User: How can a small helical binder cover a largely nonpolar helical surface while satisfying the amides and exposed backbone beside it? The target is the SF3 helicase domain of initiator protein NS1 from primate bocaparvovirus 1.

Target: NPLAVGHALCCVLNKQFGKQNTVCFYGPASTGKTNMAKAIVQGIRLYGCVNHLNKGFVFNDCRQRLVVWWEECLMHQDWVEPAKCILGGTECRIDVKHRDSVLLTQTPVIISTNHDIYAVVGGNSVSHVHAAPLKERVIQLNFMKQLPQTFGEITA

Starting 66-residue minibinder: SNYSPEIKELIRLYRIFAKKGDEDNALSAYYMIDILKGVQKGSEETKELFSFIARGLIEILQEKQN

Backbone model:
């Protein structure tokens, strides 16, 4: 439902949906999800990225941004608790490398990923304990790999 | 055609990438066309936002068309 999709994305980007502060473009490779996420965040320009390689400080680049892009999101036990705050738009304090924590104000999040973000990984285990609270915060849009057979109807 | 300039350009880009078999770029154009048509019935705020986003996608795809 393209009108519903457009409305939902507009409301999230304008901070109108409270705890539903995140849109997730979920799907396999080559489905257009990254281009869509990129168009949004690059159009806004002032965006931050979540960096899984920035051990202990994965949200450091999210401060003072208009939108956060979480590409290839994998939910890990190391960051799931601050992630719940950020994805839910709760003002929260995040750790900054070599500094006191800073306040992160409500910032819309765009996720593009092929991972099940509701399955939290850590050590040798996978946990779904956080699935319900994560689903409360995330509007998931599934990207399929098939081109519609009726594309000409859109152009007519 | 009554399509906006953004929809017209996305259709052109879709055809280029679909002919090449580039599913990633073709599908992104297809989904944006679908959204742009859908939001025409929505608020002015929603329409303006997606016109803006569509121009961003067009720039991304135009860089890749050659």
């Amino acid at each position: 439902n393209p009108l519903a999709v457009g409305h939902a994305l507009c409301c999230v980007l304008n901070k109108q949906f409270g705890k539903q502060n995140t849109v997730c473009f979920y799907g396999p490779a080559s489905t257009g999800k990254t281009n869509m996420a990129k168009a949004i965040v690059q159009g806004i320009r002032l965006y931050g990225c979540v960096n899984h390689l920035n051990k202990g400080f994965v949200f450091n680049d999210c401060r003072q941004r208009l939108v956060v892009w979480w590409e290839e999101c994998l939910m890990h036990q190391d960051w799931v608790e601050p992630a719940k705050c950020i994805l839910g738009g709760t003002e929260c304090r995040i750790d900054v490398k070599h500094r006191d924590s800073v306040l992160l104000t409500q910032t819309p999040v765009i996720i593009s990923t092929n991972h099940d973000i509701y399955a939290v990984v850590g050590g040798n285990s996978v946990s779904h304990v956080h699935a319900a609270p994560l689903k409360e915060r995330v509007i998931q849009l599934n990207f399929m790999k098939q081109l519609p057979q009726t594309f000409g109807e859109i152009t007519a | 055609s009554n399509y906006s300039p953004e929809i017209k350009e996305l259709i052109r880009l879709y055809r280029i990438f679909a002919k090449k078999g580039d599913e990633d770029n073709a599908l992104s154009a297809y989904y944006m066309i679908d959204i742009l048509k859908g939001v025409q019935k929505g608020s002015e705020e929603t329409k303006e936002l997606f016109s803006f986003i569509a121009r961003g996608l067009i720039e991304i795809l135009q860089e890749k068309q050659n």

Reply: It needs both close packing and well-placed hydrogen bonds. All structures and outcomes here are computed predictions, not measurements.

User: The first round swaps binder tyrosine 30 to leucine. In helix 2, that tyrosine rests against target Ile154. What happens?

Reply: The calculation probably disfavors it, so the start remains the parent, the best design so far. Leucine keeps Ile154 and adds target Pro148, so its contacts offer no clear explanation.

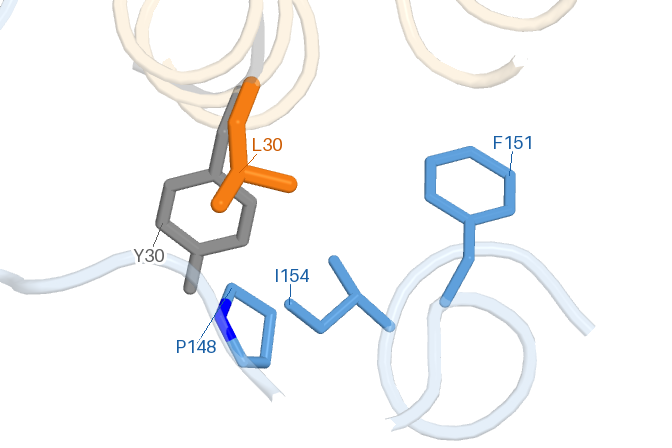
Tyrosine 30 to leucine, with the old side chain gray, the new orange, and target Pro148, Phe151 and Ile154 blue. In every panel, a dashed line is a polar contact in that particular model; the discussion ignores those that don't recur across predictions.

User: What if that swap accompanies asparagine 25 to leucine? Binder Asn25 hydrogen-bonds to target Asn35.

Reply: This pair is probably less likely to bind than the parent, by the model. Leu30 meets target Phe151, while Leu25 only grazes Asn35. Losing the hydrogen bond may contribute.

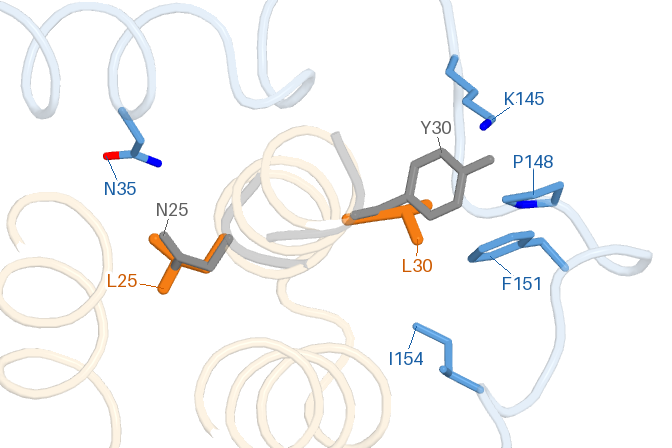
Asparagine 25 to leucine and tyrosine 30 to leucine, near target Asn35, Phe151 and Ile154.

User: And serine 28 to asparagine? The serine nestles against target Gly32 and hydrogen-bonds to Asn35.

Reply: It is disfavored by the calculation. Asparagine bonds to the Gly32 backbone but loses Asn35, and the binder shifts, suggesting little room for a larger side chain.

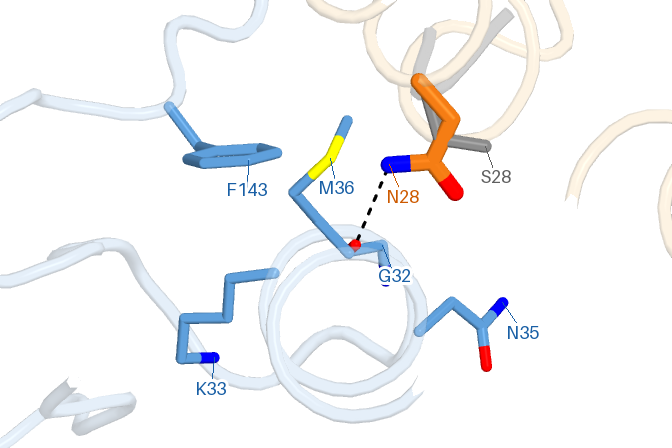
Serine 28 to asparagine, near target Gly32, Asn35 and Met36.

User: What about aspartate 34 to serine with glutamate 45 to serine? The aspartate touches target Pro2; the glutamate, in helix 3, hydrogen-bonds to target Asn14.

Reply: The model sees little difference, and the parent stays. The serines merely brush target Pro2 and Cys10, respectively, so the original contacts seem dispensable.

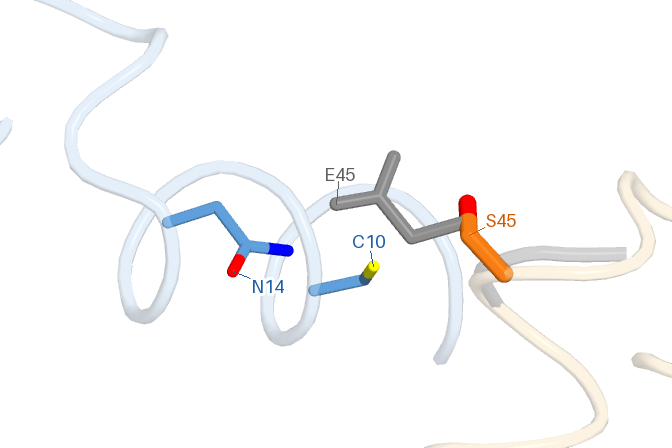
Glutamate 45 to serine, near target Cys10 and Asn14.

User: How does aspartate 24 to lysine fare? The aspartate lies against target Ser30 and hydrogen-bonds to the Gly32 backbone.

Reply: Binding becomes far less likely, by the model. Lysine still reaches Ser30 but loses the backbone bond. This loop plausibly wants a hydrogen-bond acceptor, which lysine's side chain cannot supply.

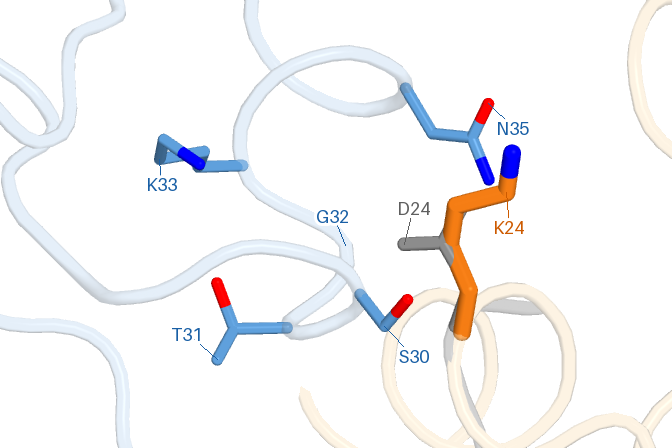
Aspartate 24 to lysine, near target Ser30, Gly32 and Lys33.

User: Next come tyrosine 3 to phenylalanine and tyrosine 14 to phenylalanine. Binder Tyr3 hydrogen-bonds to the backbone of target Thr155 and Ala156, while Tyr14 leans on target Phe151.

Reply: The calculation strongly disfavors the pair. Phe3 hardly reaches Ala156, and Phe14 has no consistent target partner. One or both hydroxyls may help seat the binder, but this round cannot separate them.

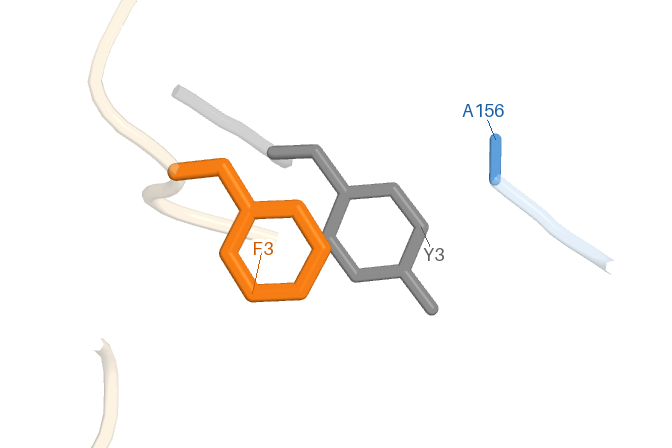
Tyrosine 3 to phenylalanine near target Ala156, with the old binder overlaid on the new pose.

User: What about aspartate 34 to tyrosine, at the contact with target Pro2?

Reply: It is about as likely to bind, by the model, and is not kept. Tyrosine retains Pro2 and bonds to the backbone of target Asn1, so an extra hydrogen bond need not bring a gain.

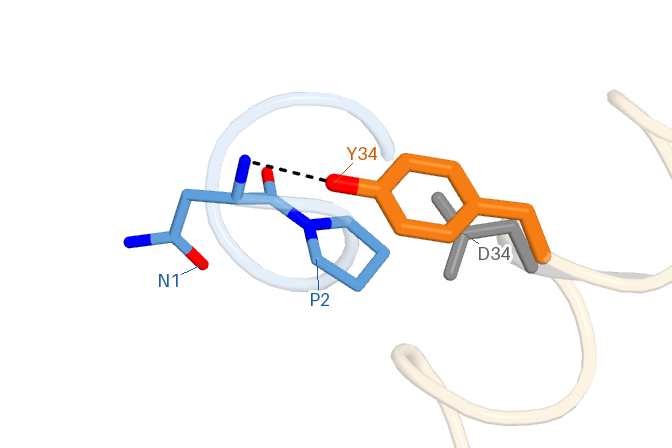
Aspartate 34 to tyrosine, near target Asn1 and Pro2.

User: And leucine 27 to glycine with tyrosine 30 to leucine? Binder Leu27 touches target Thr31, Lys145 and Leu147; Tyr30 touches target Ile154.

Reply: The combination is disfavored by the calculation. Leu30 meets target Gln146 and Phe151, while Gly27 only skims Thr31. Glycine removes packing and may loosen the helix, though the other swap could share responsibility.

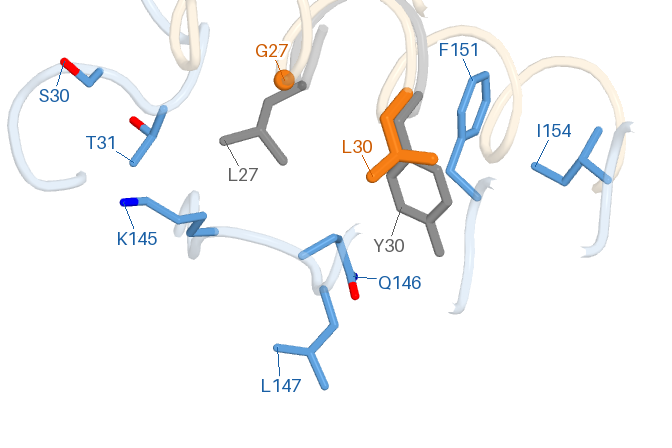
Leucine 27 to glycine and tyrosine 30 to leucine, near target Thr31, Lys145, Leu147 and Phe151.

User: In helix 3, binder Phe52 sits against target Gly43. What does phenylalanine 52 to leucine do?

Reply: This design is far more likely to bind, by the model, and becomes the parent. Leucine only brushes Gly43, while binder Ile60 gains target Gln42. Less bulk may let the helix settle, although the contacts hardly explain so large a change.

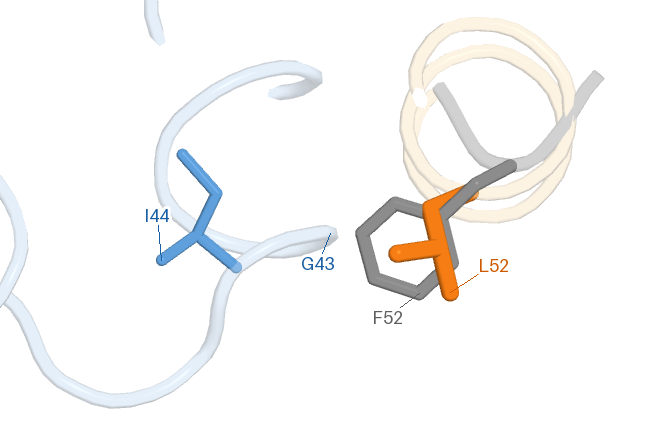
Phenylalanine 52 to leucine, near target Gly43 and Ile44.

User: From there, what about leucine 52 to asparagine, beside target Gly43, with leucine 57 to isoleucine? Leu57 contacts target Asn35 and Ala39.

Reply: They are heavily disfavored by the calculation, so both leucines stay. Asn52 makes no lasting target contact, and Ile57 trades Asn35 for target Met36. Either polarity at 52 or branching near the backbone at 57 could disturb the fit.

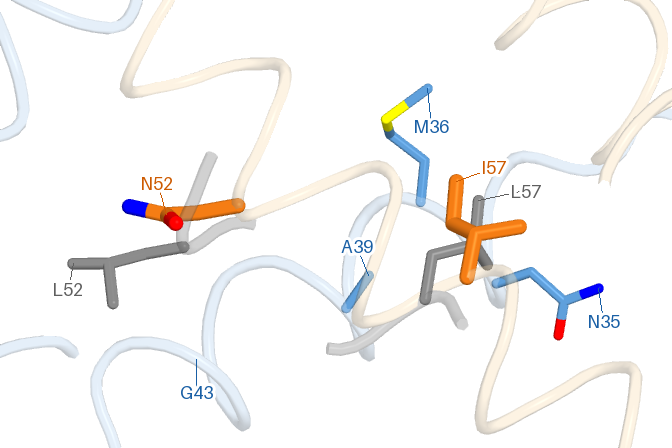
Leucine 52 to asparagine and leucine 57 to isoleucine, near target Asn35, Met36, Ala39 and Gly43.

User: Then valine 39 to threonine with glycine 56 to alanine? The valine grazes target Pro2, Leu3 and Gly6; the glycine grazes target Ala39, Gln42 and Gly43.

Reply: The calculation favors this pair, and both carry forward. Thr39 keeps the same light contacts, while Ala56 fits against Ala39 and Gln42. Its methyl may fill a gap and steady the helix, but neither swap is tested alone.

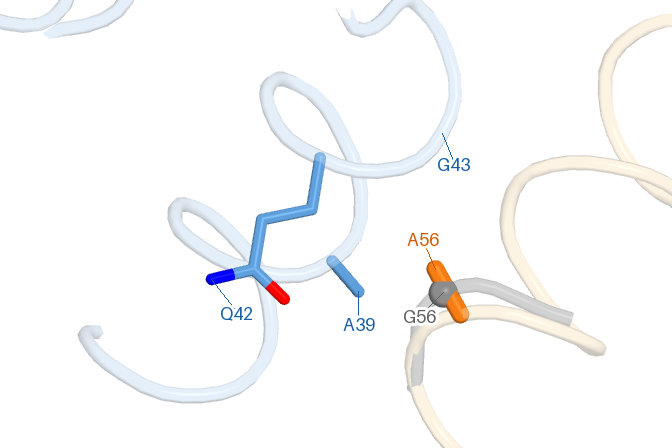
Glycine 56 to alanine, near target Ala39, Gln42 and Gly43.

User: What of alanine 18 to valine with phenylalanine 50 to isoleucine? The alanine scarcely reaches target Gly152; the ring covers target Gly6 and Leu9.

Reply: Binding is more likely, by the model, making this the parent. Val18 has no regular target partner, Ile50 keeps Gly6, and binder Leu52 now rests on target Gly43. A smaller residue at 50 might allow closer seating, though the swaps arrive together.

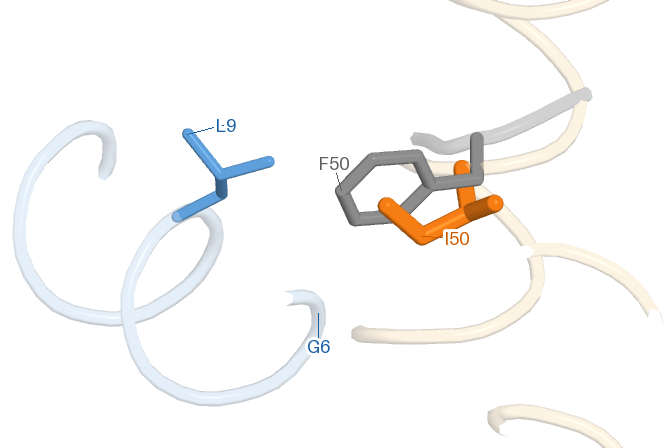
Phenylalanine 50 to isoleucine, near target Gly6 and Leu9.

User: How about arginine 15 to leucine with threonine 39 to leucine? Arg15 lacks a stable target contact, and Thr39 now touches target Leu3.

Reply: The calculation has no real preference, so the parent stands. Leu15 also finds no steady partner, and Leu39 meets target Gly6 instead, apparently an even exchange.

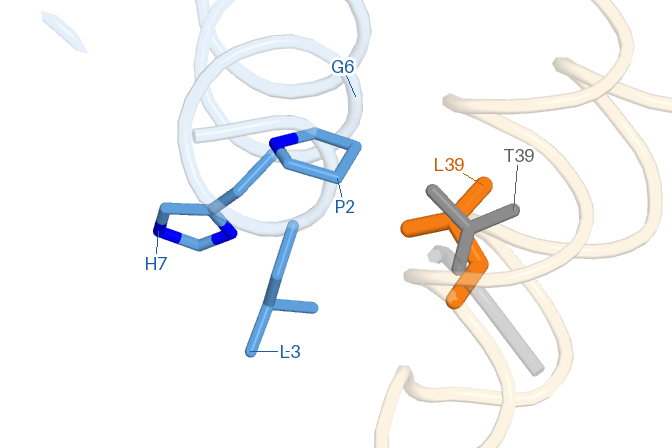
Threonine 39 to leucine, near target Leu3 and Gly6.

User: And aspartate 34 to glutamine with glutamate 45 to lysine? Asp34 touches target Pro2; Glu45 lies on target Cys10 and hydrogen-bonds to Asn14.

Reply: By the model, binding is about equally likely, and neither is kept. Gln34 retains Pro2, and Lys45 touches Asn14 without the bond. Neither negative charge appears essential.

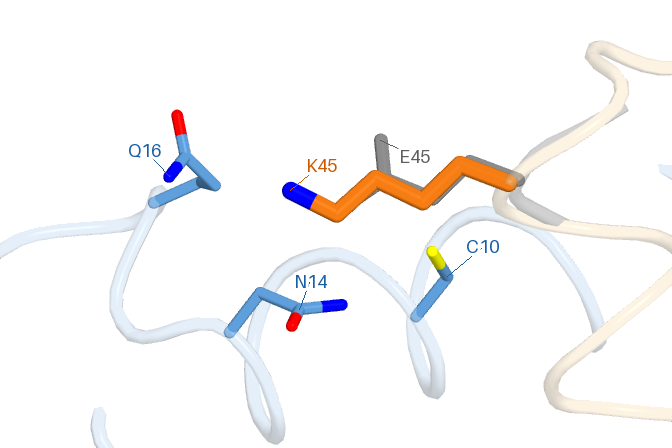
Glutamate 45 to lysine, near target Cys10, Asn14 and Gln16.

User: Suppose glutamate 45 to lysine, at that same Cys10 and Asn14 contact, accompanies valine 18 to alanine, where valine has no steady partner?

Reply: The result is neither favored nor disfavored, leaving the parent unchanged. Lys45 contacts both target residues, and Ala18 remains unengaged. This hints that Ile50 mattered more than Val18 in their shared gain.

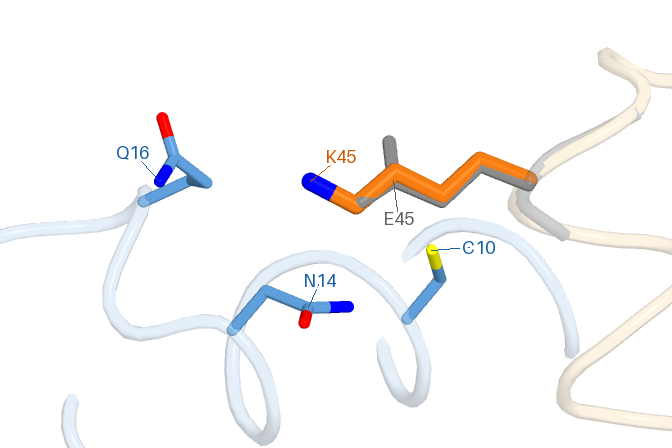
Glutamate 45 to lysine, beside target Cys10, Asn14 and Gln16.

User: Which design comes out best overall?

Reply: The one combining alanine 18 to valine, valine 39 to threonine, phenylalanine 50 to isoleucine, phenylalanine 52 to leucine and glycine 56 to alanine. It is far more likely to bind than the start, by the model, and its interface is confidently predicted.

Sequence: SNYSPEIKELIRLYRIFVKKGDEDNALSAYYMIDILKGTQKGSEETKELISLIARALIEILQEKQN

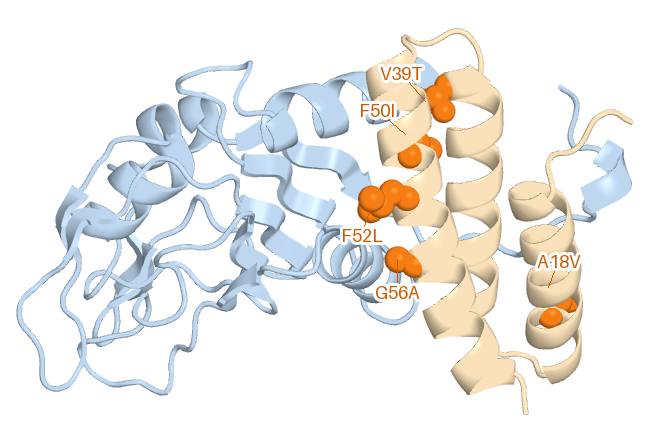
The final complex, with the target pale blue, the binder pale orange and changed side chains as orange spheres.

User: So what does this target want from a binder?

Reply: Around target Gly32 and Asn35, the predictions favor compact hydrogen-bonding partners: binder Asp24, Ser28 and possibly Asn25. They also favor keeping binder Leu27 against target Thr31, the Tyr3 and Tyr14 pair, and probably Tyr30.

Along the target helices, they favor aliphatic side chains: binder Ile50 against target Gly6, Leu52 against target Gly43, and Ala56 and Leu57 against target Ala39. Binder Tyr31, Met32, Leu49, Ile53 and Ile60 also supply packing, but go untested. Binder positions 34 and 45 tolerate varied chemistry.

The calculations argue against lysine at 24, asparagine at 28 and phenylalanine at 52. From paired swaps only, they also discourage glycine at 27, removing both hydroxyls at 3 and 14, and combining asparagine at 52 with isoleucine at 57.